Biochemist: The target is a cysteine-rich small protein from Eubacteriales, possibly one domain of it: MKTQTENFKFFSHKDCEFFPCHKVKNPDDFNCLFCYCPLYALGDKCGGNFKYTENGIKDCSDCMIPHTRKAFDYITAHFDQIKELAQKK

The starting binder is an antibody Fv: VH: EVQLLESGGGLVQPGGSLRLSCAASGFTFDDYLMSWVRQAPGKGLEWVSSILPDFDHEYYADSVKGRFTISRDNSKNTLYLQMNSLRAEDTAVYYCARNNGDLGNFRSPMDVWGQGTTVTVSS VL: QAVLTQPASLSASPGASASLTCTLRSGFRVSYEDIYWYQQKPGSPPQYLLRYDALNDKQQGSGVPSRFSGSKDASANAGILLISGLQSEDEADYYCMITDDNTNVFGGGTKLTVL

Modelled complex:
């Protein structure tokens, strides 16, 4: 069923103790829907702003991709790649 | 054709201010992270500042924090750099650049550059 | 200590190959980094050449000849720009760059002379 709005693509969690977890000028545009970003599992292929710790752990704490208003469409476009990682071998 | 054209450079006294502009054409400006990079005479490249295409997230080199303000006007396809409290070490050619990353991602190459505008800070 | 160190100059003959290095400071691992390369000819702005990314894949800039390529030397903690079949127009300054903690950091540049 088509919706009249696209509220499912955006969620701003203003009661979060860490909100906004990045310094932004307009926190009303700050998206929390994918606070735990599914693209993390894609490693270097996520298209985001990541770095690696000295222990080789991917650190996305400075990445703004999941916090954009376009994040839902961007992230869900990668679901086939994420599915490949989850396939039973 | 993708083009970037800087303007607003000039001679200014220490402590003075200058506003640089960069007019963009040939691409959807609203989709791209934009950057300023400078080059002092006879020296290498130094990244100065970048701004996300959506809203309000700005990045600054430590050497310019608190003195320079990056901004953009997407309705005019124009990037700006407001430079206050200018110092002699700010003397450089200032280049405007477009970053080519997904959703304007910061971890991305500067794939298009303007011709530069010269700022000279001298008594 | 500088984050990225490049030799100041390098000379090579037309038709030969040049190997330009970009050495990362201790505390960085080249295998974790995207290494970006830019060319700058005298009197001109820089131009993007290519990125050699953390997965060791190359993304070539628009119009950049395939004789420009990238690699990494993990034992030297360095990114490498290889230019094969050198031509006189390759005489230029070459800069490497990485993204470090919400900044972009350039190397000091290498002046390549083609004699």
């Amino acid at each position: 069923m088509k919706t009249q709005t696209e509220n499912f693509k955006f969620f701003s969690h203003k009661d979060c103790e860490f909100f906004p977890c990045h310094k932004v000028k307009n926190p009303d545009d700050f998206n929390c829907l994918f606070c735990y970003c599914p693209l993390y599992a894609l490693g270097d292929k996520c298209g985001g702003n990541f770095k690696y710790t000295e222990n080789g752990i991917k650190d996305c704490s400075d990445c703004m991709i999941p916090h954009t208003r376009k994040a839902f469409d961007y992230i869900t476009a990668h679901f086939d790649q994420i599915k490949e990682l989850a396939q039973k071998k | 054709e993708v083009q970037l054209l800087e303007s607003g450079g000039g001679l200014v006294q220490p402590g003075g201010s200058l506003r640089l502009s960069c007019a963009a054409s040939g691409f959807t400006f609203d989709d791209y992270l934009m950057s300023w990079v400078r080059q002092a005479p006879g020296k290498g490249l130094e990244w100065v500042s970048s701004i996300l295409p959506d809203f309000d997230h700005e990045y600054y080199a430590d050497s310019v924090k608190g003195r320079f303000t990056i901004s953009r006007d997407n309705s005019k396809n124009t990037l700006y750099l407001q430079m206050n409290s200018l110092r002699a070490e700010d003397t450089a050619v200032y280049y405007c650049a477009r970053n080519n990353g997904d959703l304007g991602n910061f971890r991305s190459p500067m794939d298009v550059w303007g011709q530069g505008t010269t700022v000279t800070v001298s008594s | 200590q500088a984050v990225l160190t490049q030799p100041a100059s390098l000379s090579a003959s037309p038709g030969a190959s040049a190997s330009l290095t970009c050495t990362l400071r201790s505390g960085f691992r080249v295998s974790y980094e995207d290494i970006y390369w830019y060319q700058q000819k005298p009197g001109s702005p820089p131009q993007y050449l290519l990125r050699y990314d953390a997965l060791n894949d190359k993304q070539q800039g628009s119009g950049v000849p395939s004789r420009f390529s990238g690699s990494k030397d993990a034992s030297a903690n360095a990114g490498i720009l290889l230019i094969s079949g050198l031509q006189s127009e390759d005489e230029a300054d070459y800069y490497c760059m990485i993204t470090d903690d919400n900044t972009n950091v350039f190397g000091g540049g290498t002046k390549l002379t083609v004699l």

Where do they meet?

Structural biologist: Mostly on target loops and helices. In VH, CDR-H3 covers the target's G47 to F50, I65, K70 and Y74, while CDR-H2 meets K23, K25 and M64. VL reaches target residues including D44, K45, K51, Y52 and D62. All structures and outcomes here are computed, not measured. Numbering is sequential along each chain, and binder residues carry a VH or VL label.

Biochemist: Does VH H57L/N105F make the association less stable?

Structural biologist: Yes, it is predicted to be far less stable. Originally, VH H57 hydrogen-bonds to the target backbone at K23, and VH N105 does so at G47, G48 and N49. The variant has no reliable pose, but neither new side chain can make such bonds. That may explain the loss, though I cannot separate the two mutations.

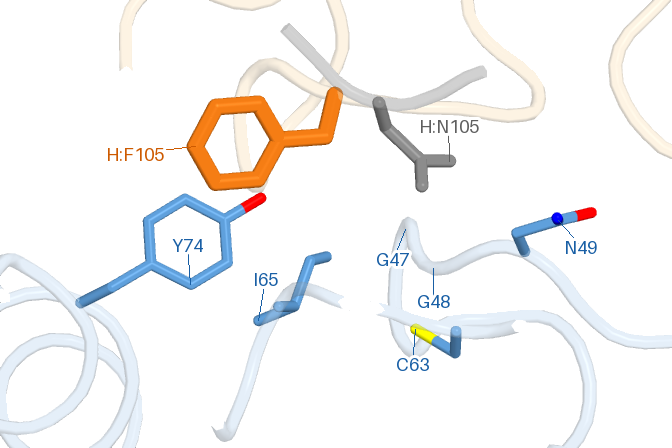
VH N105F near target G47, G48 and N49, with the old side chain gray, the new one orange and target residues blue. These views use one predicted model apiece and draw its polar contacts as dashes; the text counts only contacts that most of the models share.

Biochemist: Predict the outcome of VH L103M on complex formation.

Structural biologist: It is predicted to be about unchanged. VH L103 rests against the target's I65, K70 and Y74. Methionine, also hydrophobic, keeps these and adds T68, while the salt bridge to target K25 passes from VH E58 to VH D56. With no clear gain, the working design keeps leucine.

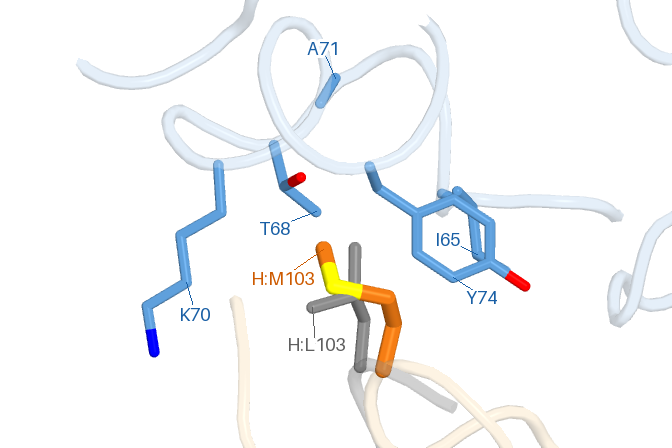
VH L103M among target I65, T68, K70 and Y74.

Biochemist: Can you tell me whether VL Y32F damages the interface?

Structural biologist: Yes, predicted binding suffers badly. VL Y32, in CDR-L1, lies against target Y52, and the phenylalanine variant cannot be placed with confidence. Only the hydroxyl is removed, which suggests it matters, although the packing contact does not explain why.

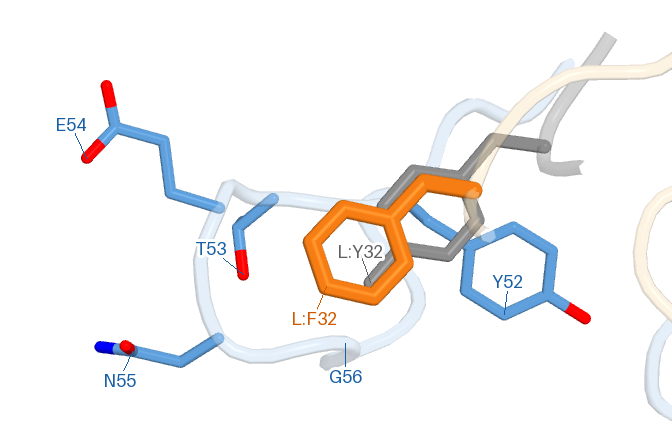
VL Y32F beside target Y52, T53 and E54.

Biochemist: Tighter or looser binding after VL D101S?

Structural biologist: Tighter, by prediction. In CDR-L3, VL D101 forms a salt bridge with target K51 but sits near the negative D62. Serine hydrogen-bonds to both, and its backbone bonds to target N49. Relieving the repulsion probably outweighs losing the salt bridge. The working design takes this mutation.

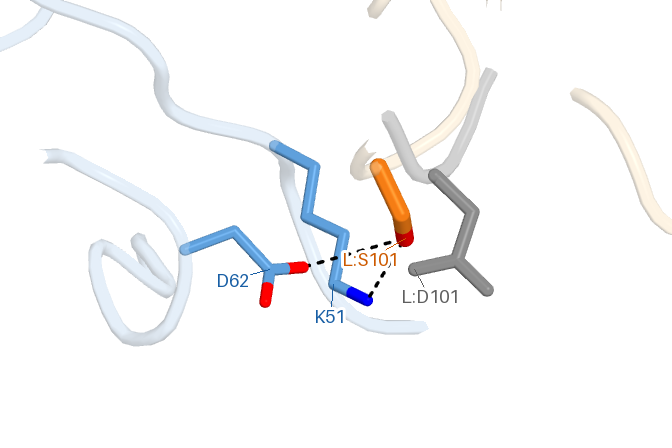
VL D101S with target K51 and D62.

Biochemist: Assess whether VH D56R damages binding.

Structural biologist: It does; modelled binding falls sharply. In the working design, VH D56 of CDR-H2 touches target K25 and hydrogen-bonds to N26. No dependable pose emerges with arginine, but a long, positive side chain plausibly sits poorly beside that lysine.

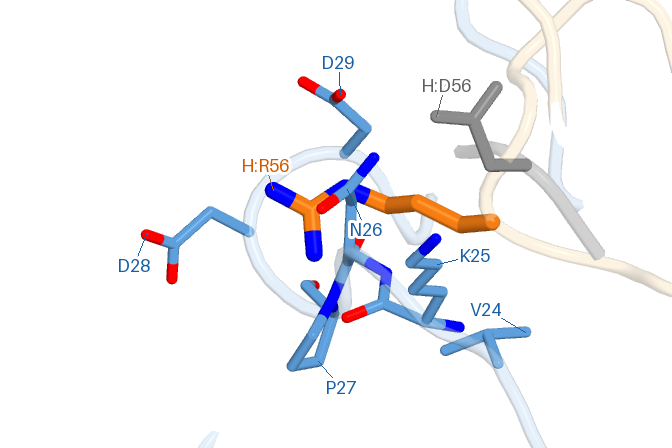
VH D56R overlaid on the earlier pose, near target K25 and N26.

Biochemist: Is the effect of VL A54N on affinity positive, negative or null?

Structural biologist: Strongly negative in the prediction. VL A54, in CDR-L2, only grazes target D44. Asparagine may need more room than the loop allows, but the variant's placement is uncertain, and so faint a contact explains little.

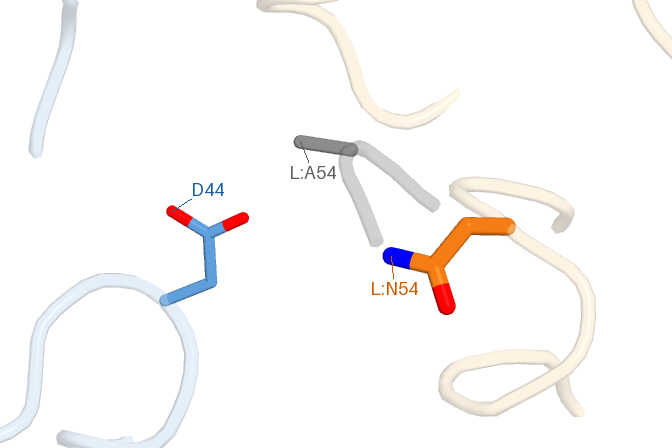
VL A54N overlaid on the earlier pose, beside target D44.

Biochemist: Does VL A54T make the association less stable?

Structural biologist: Yes, the computed association is much less stable, again without a trustworthy pose. Threonine and asparagine are both larger and more polar than alanine, so I infer that this spot near target D44 prefers a small side chain. Alanine stays.

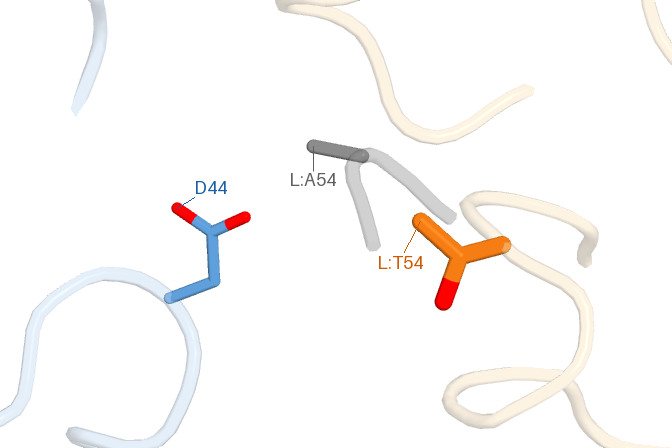
VL A54T overlaid on the earlier pose, beside target D44.

Biochemist: What do you predict for complex formation with VH L103K/F106Y?

Structural biologist: It is predicted to be heavily disfavoured. VH L103 contacts the target's I65, K70 and Y74, and VH F106 lies against N49. Lysine would bring positive charge into a largely nonpolar contact beside K70, and tyrosine adds a hydroxyl to accommodate. The new arrangement is unresolved, and either mutation could be responsible.

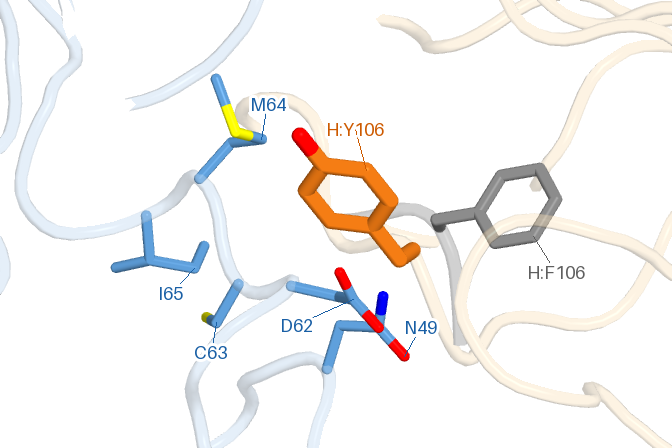
VH F106Y overlaid on the earlier pose, near target N49, D62 and M64.

Biochemist: Could you say whether VH D54G damages the interface?

Structural biologist: Yes, binding is expected to suffer. VH D54, in CDR-H2, rests on target T68, whereas glycine only brushes D29. VH F55 gains contact with target F30, but VH H57 loses M64. Removing the side chain may loosen the loop, and aspartate is kept.

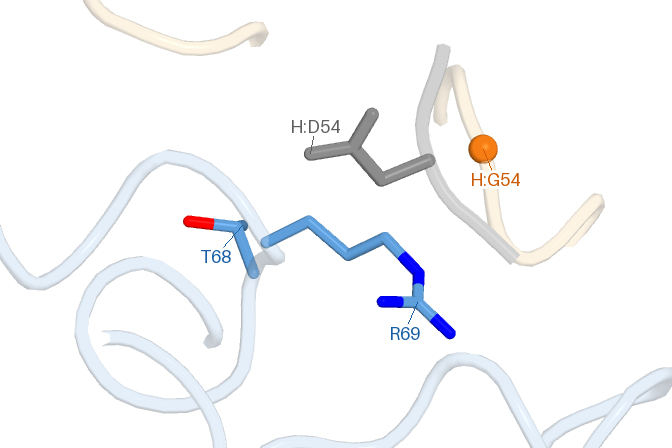
VH D54G with target T68 and R69.

Biochemist: Tighter or looser after VL Y32E?

Structural biologist: Looser, in the model. Glutamate merely skims the target's Y52, T53 and E54, giving up the ring's packing against Y52. VL N102 also loses its hydrogen bond to target D62, though VH E58 gains packing with K25. Since phenylalanine fares poorly too, both the ring and the polar tip of tyrosine seem useful.

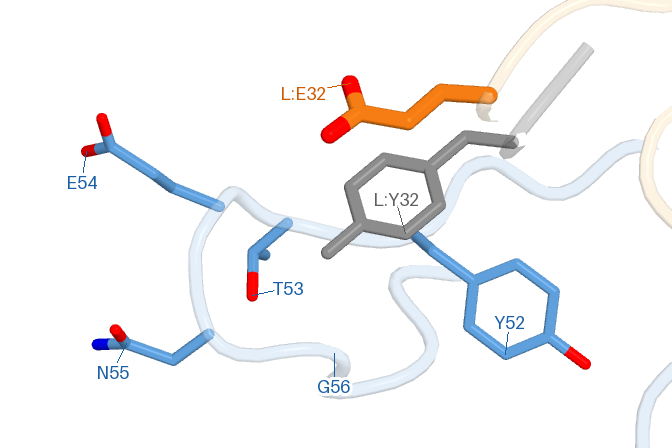
VL Y32E beside target Y52, T53 and E54.

Biochemist: Assess whether VH R107N harms binding.

Structural biologist: It does; predicted binding is far weaker. VH R107, in CDR-H3, lies along target N49 and F50 and hydrogen-bonds to the F50 backbone. The variant gives no credible pose, but asparagine is probably too short to do both jobs.

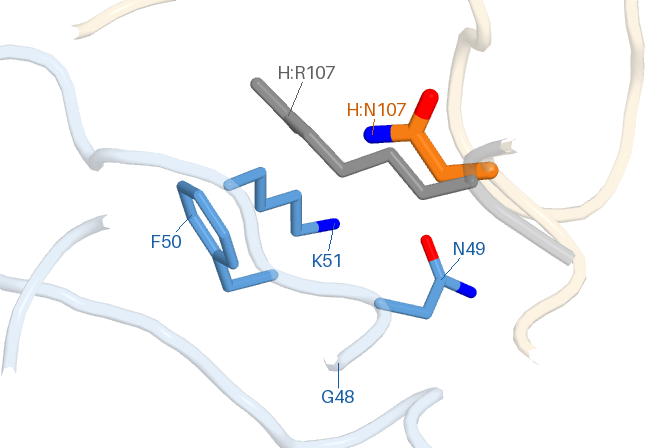
VH R107N overlaid on the earlier pose, near target N49 and F50.

Biochemist: Is VH D102F positive, negative or null for affinity?

Structural biologist: Negative, with a large predicted loss. VH D102, also in CDR-H3, touches target Y74 and hydrogen-bonds to it. Phenylalanine's side chain cannot make that bond and is much bulkier. Crowding is one possible cause, though the variant's geometry is too uncertain to tell.

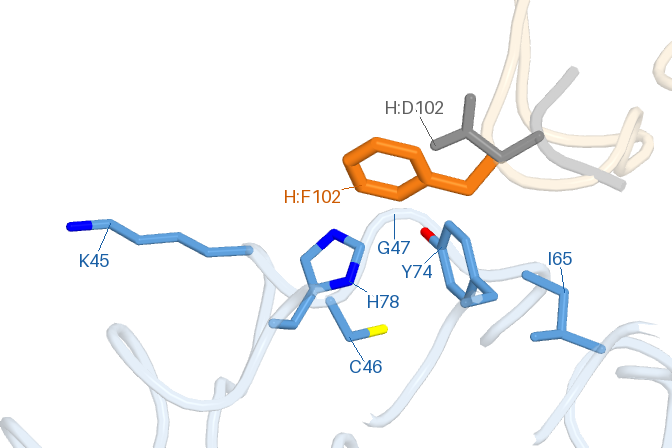
VH D102F near target G47, I65 and Y74.

Biochemist: Does VH F55L make the association less stable?

Structural biologist: No, it is predicted to become more stable. VH F55 contacts the target's V24, N26, D29, M64, H67 and T68. Leucine gives up N26 and M64 but gains a backbone-to-backbone hydrogen bond with K25, and VH D56 takes over the K25 salt bridge from VH E58. The smaller hydrophobic side chain may let CDR-H2 settle closer. This joins VL D101S in the working design.

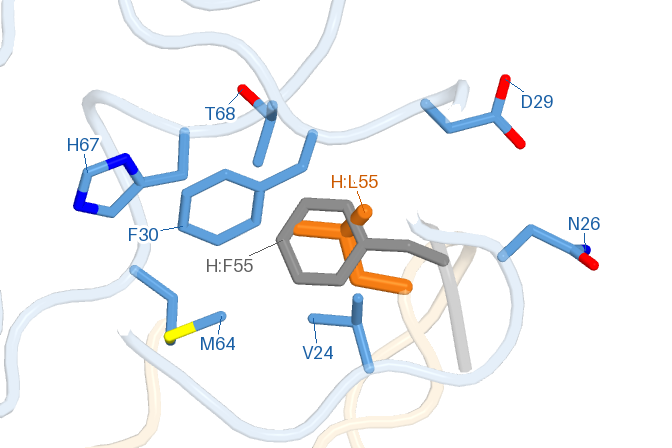
VH F55L among target V24, D29, H67 and T68.

Biochemist: Predict the outcome of VH D102P/VL L55S on complex formation.

Structural biologist: It is predicted to be favoured. Proline loses the hydrogen bond to target Y74 but sits against both Y74 and G47, so that bond appears dispensable here. In CDR-L2, serine trades leucine's packing against target D44 and K45 for a hydrogen bond to D44, which plausibly suits this charged patch. VL D57 gains a salt bridge to target K45 and VH H57 gains packing with K23, while VH L103 loses I65. Both mutations are carried forward, and neither can be credited alone.

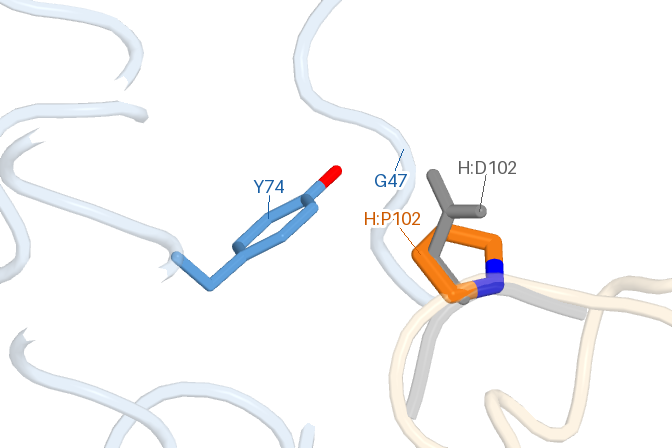
VH D102P with target G47 and Y74.

Biochemist: Would you be able to tell me whether VH R107L damages the interface?

Structural biologist: Yes, binding is expected to suffer severely, and no convincing pose is found. Leucine's side chain cannot replace arginine's hydrogen bond to the target F50 backbone. Together with the asparagine result, this suggests a need for both reach and a hydrogen-bond donor.

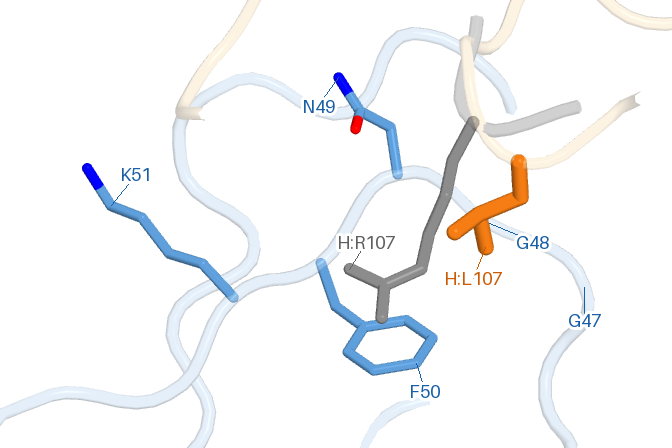
VH R107L overlaid on the earlier pose, near target N49 and F50.

Biochemist: Tighter or looser after VH D56N?

Structural biologist: Looser, as computed. Asparagine still touches target K25, but the salt bridge reverts to VH E58. VH L55 loses its backbone bond to K25, and VH H57 its packing with K23. Regained contacts of VH D54 with target T68 and VH L103 with I65 apparently do not compensate. As with arginine, the result points to a preference for negative charge here.

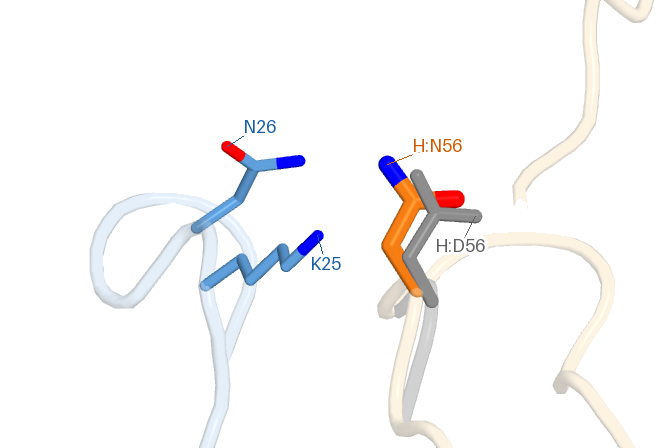
VH D56N beside target K25 and N26.

Biochemist: Which design comes out best overall?

Structural biologist: The one carrying VH F55L/D102P and VL L55S/D101S. It is predicted to bind far better than the start, with a confidently modelled interface: VH: EVQLLESGGGLVQPGGSLRLSCAASGFTFDDYLMSWVRQAPGKGLEWVSSILPDLDHEYYADSVKGRFTISRDNSKNTLYLQMNSLRAEDTAVYYCARNNGPLGNFRSPMDVWGQGTTVTVSS VL: QAVLTQPASLSASPGASASLTCTLRSGFRVSYEDIYWYQQKPGSPPQYLLRYDASNDKQQGSGVPSRFSGSKDASANAGILLISGLQSEDEADYYCMITDSNTNVFGGGTKLTVL

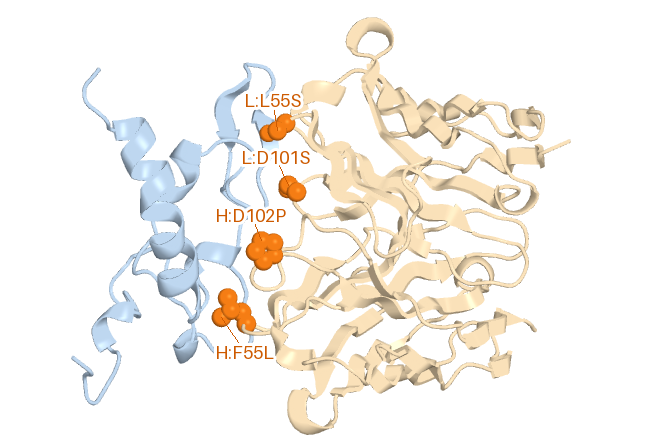
The whole final complex, with the target pale blue, the binder pale orange and side chains that differ from the start as orange spheres.

Biochemist: So what does this target want from a binder?

Structural biologist: The predictions favour hydrogen bonds to its G47 to F50 backbone, from VH R107 and probably VH N105. Near target Y74, they accept leucine or methionine at VH 103 and a compact residue at VH 102. Around target K25, they favour leucine at VH 55 and aspartate at VH 56. In VL, they prefer tyrosine at 32, alanine at 54 and a neutral serine at 101, facing target D62. Serine at VL 55 is supported only together with proline at VH 102.

They argue against like charges beside target K25 or D62, a large ring at VH 102, extra bulk at VL 54, glycine at VH 54, and shortening VH R107 or VL Y32.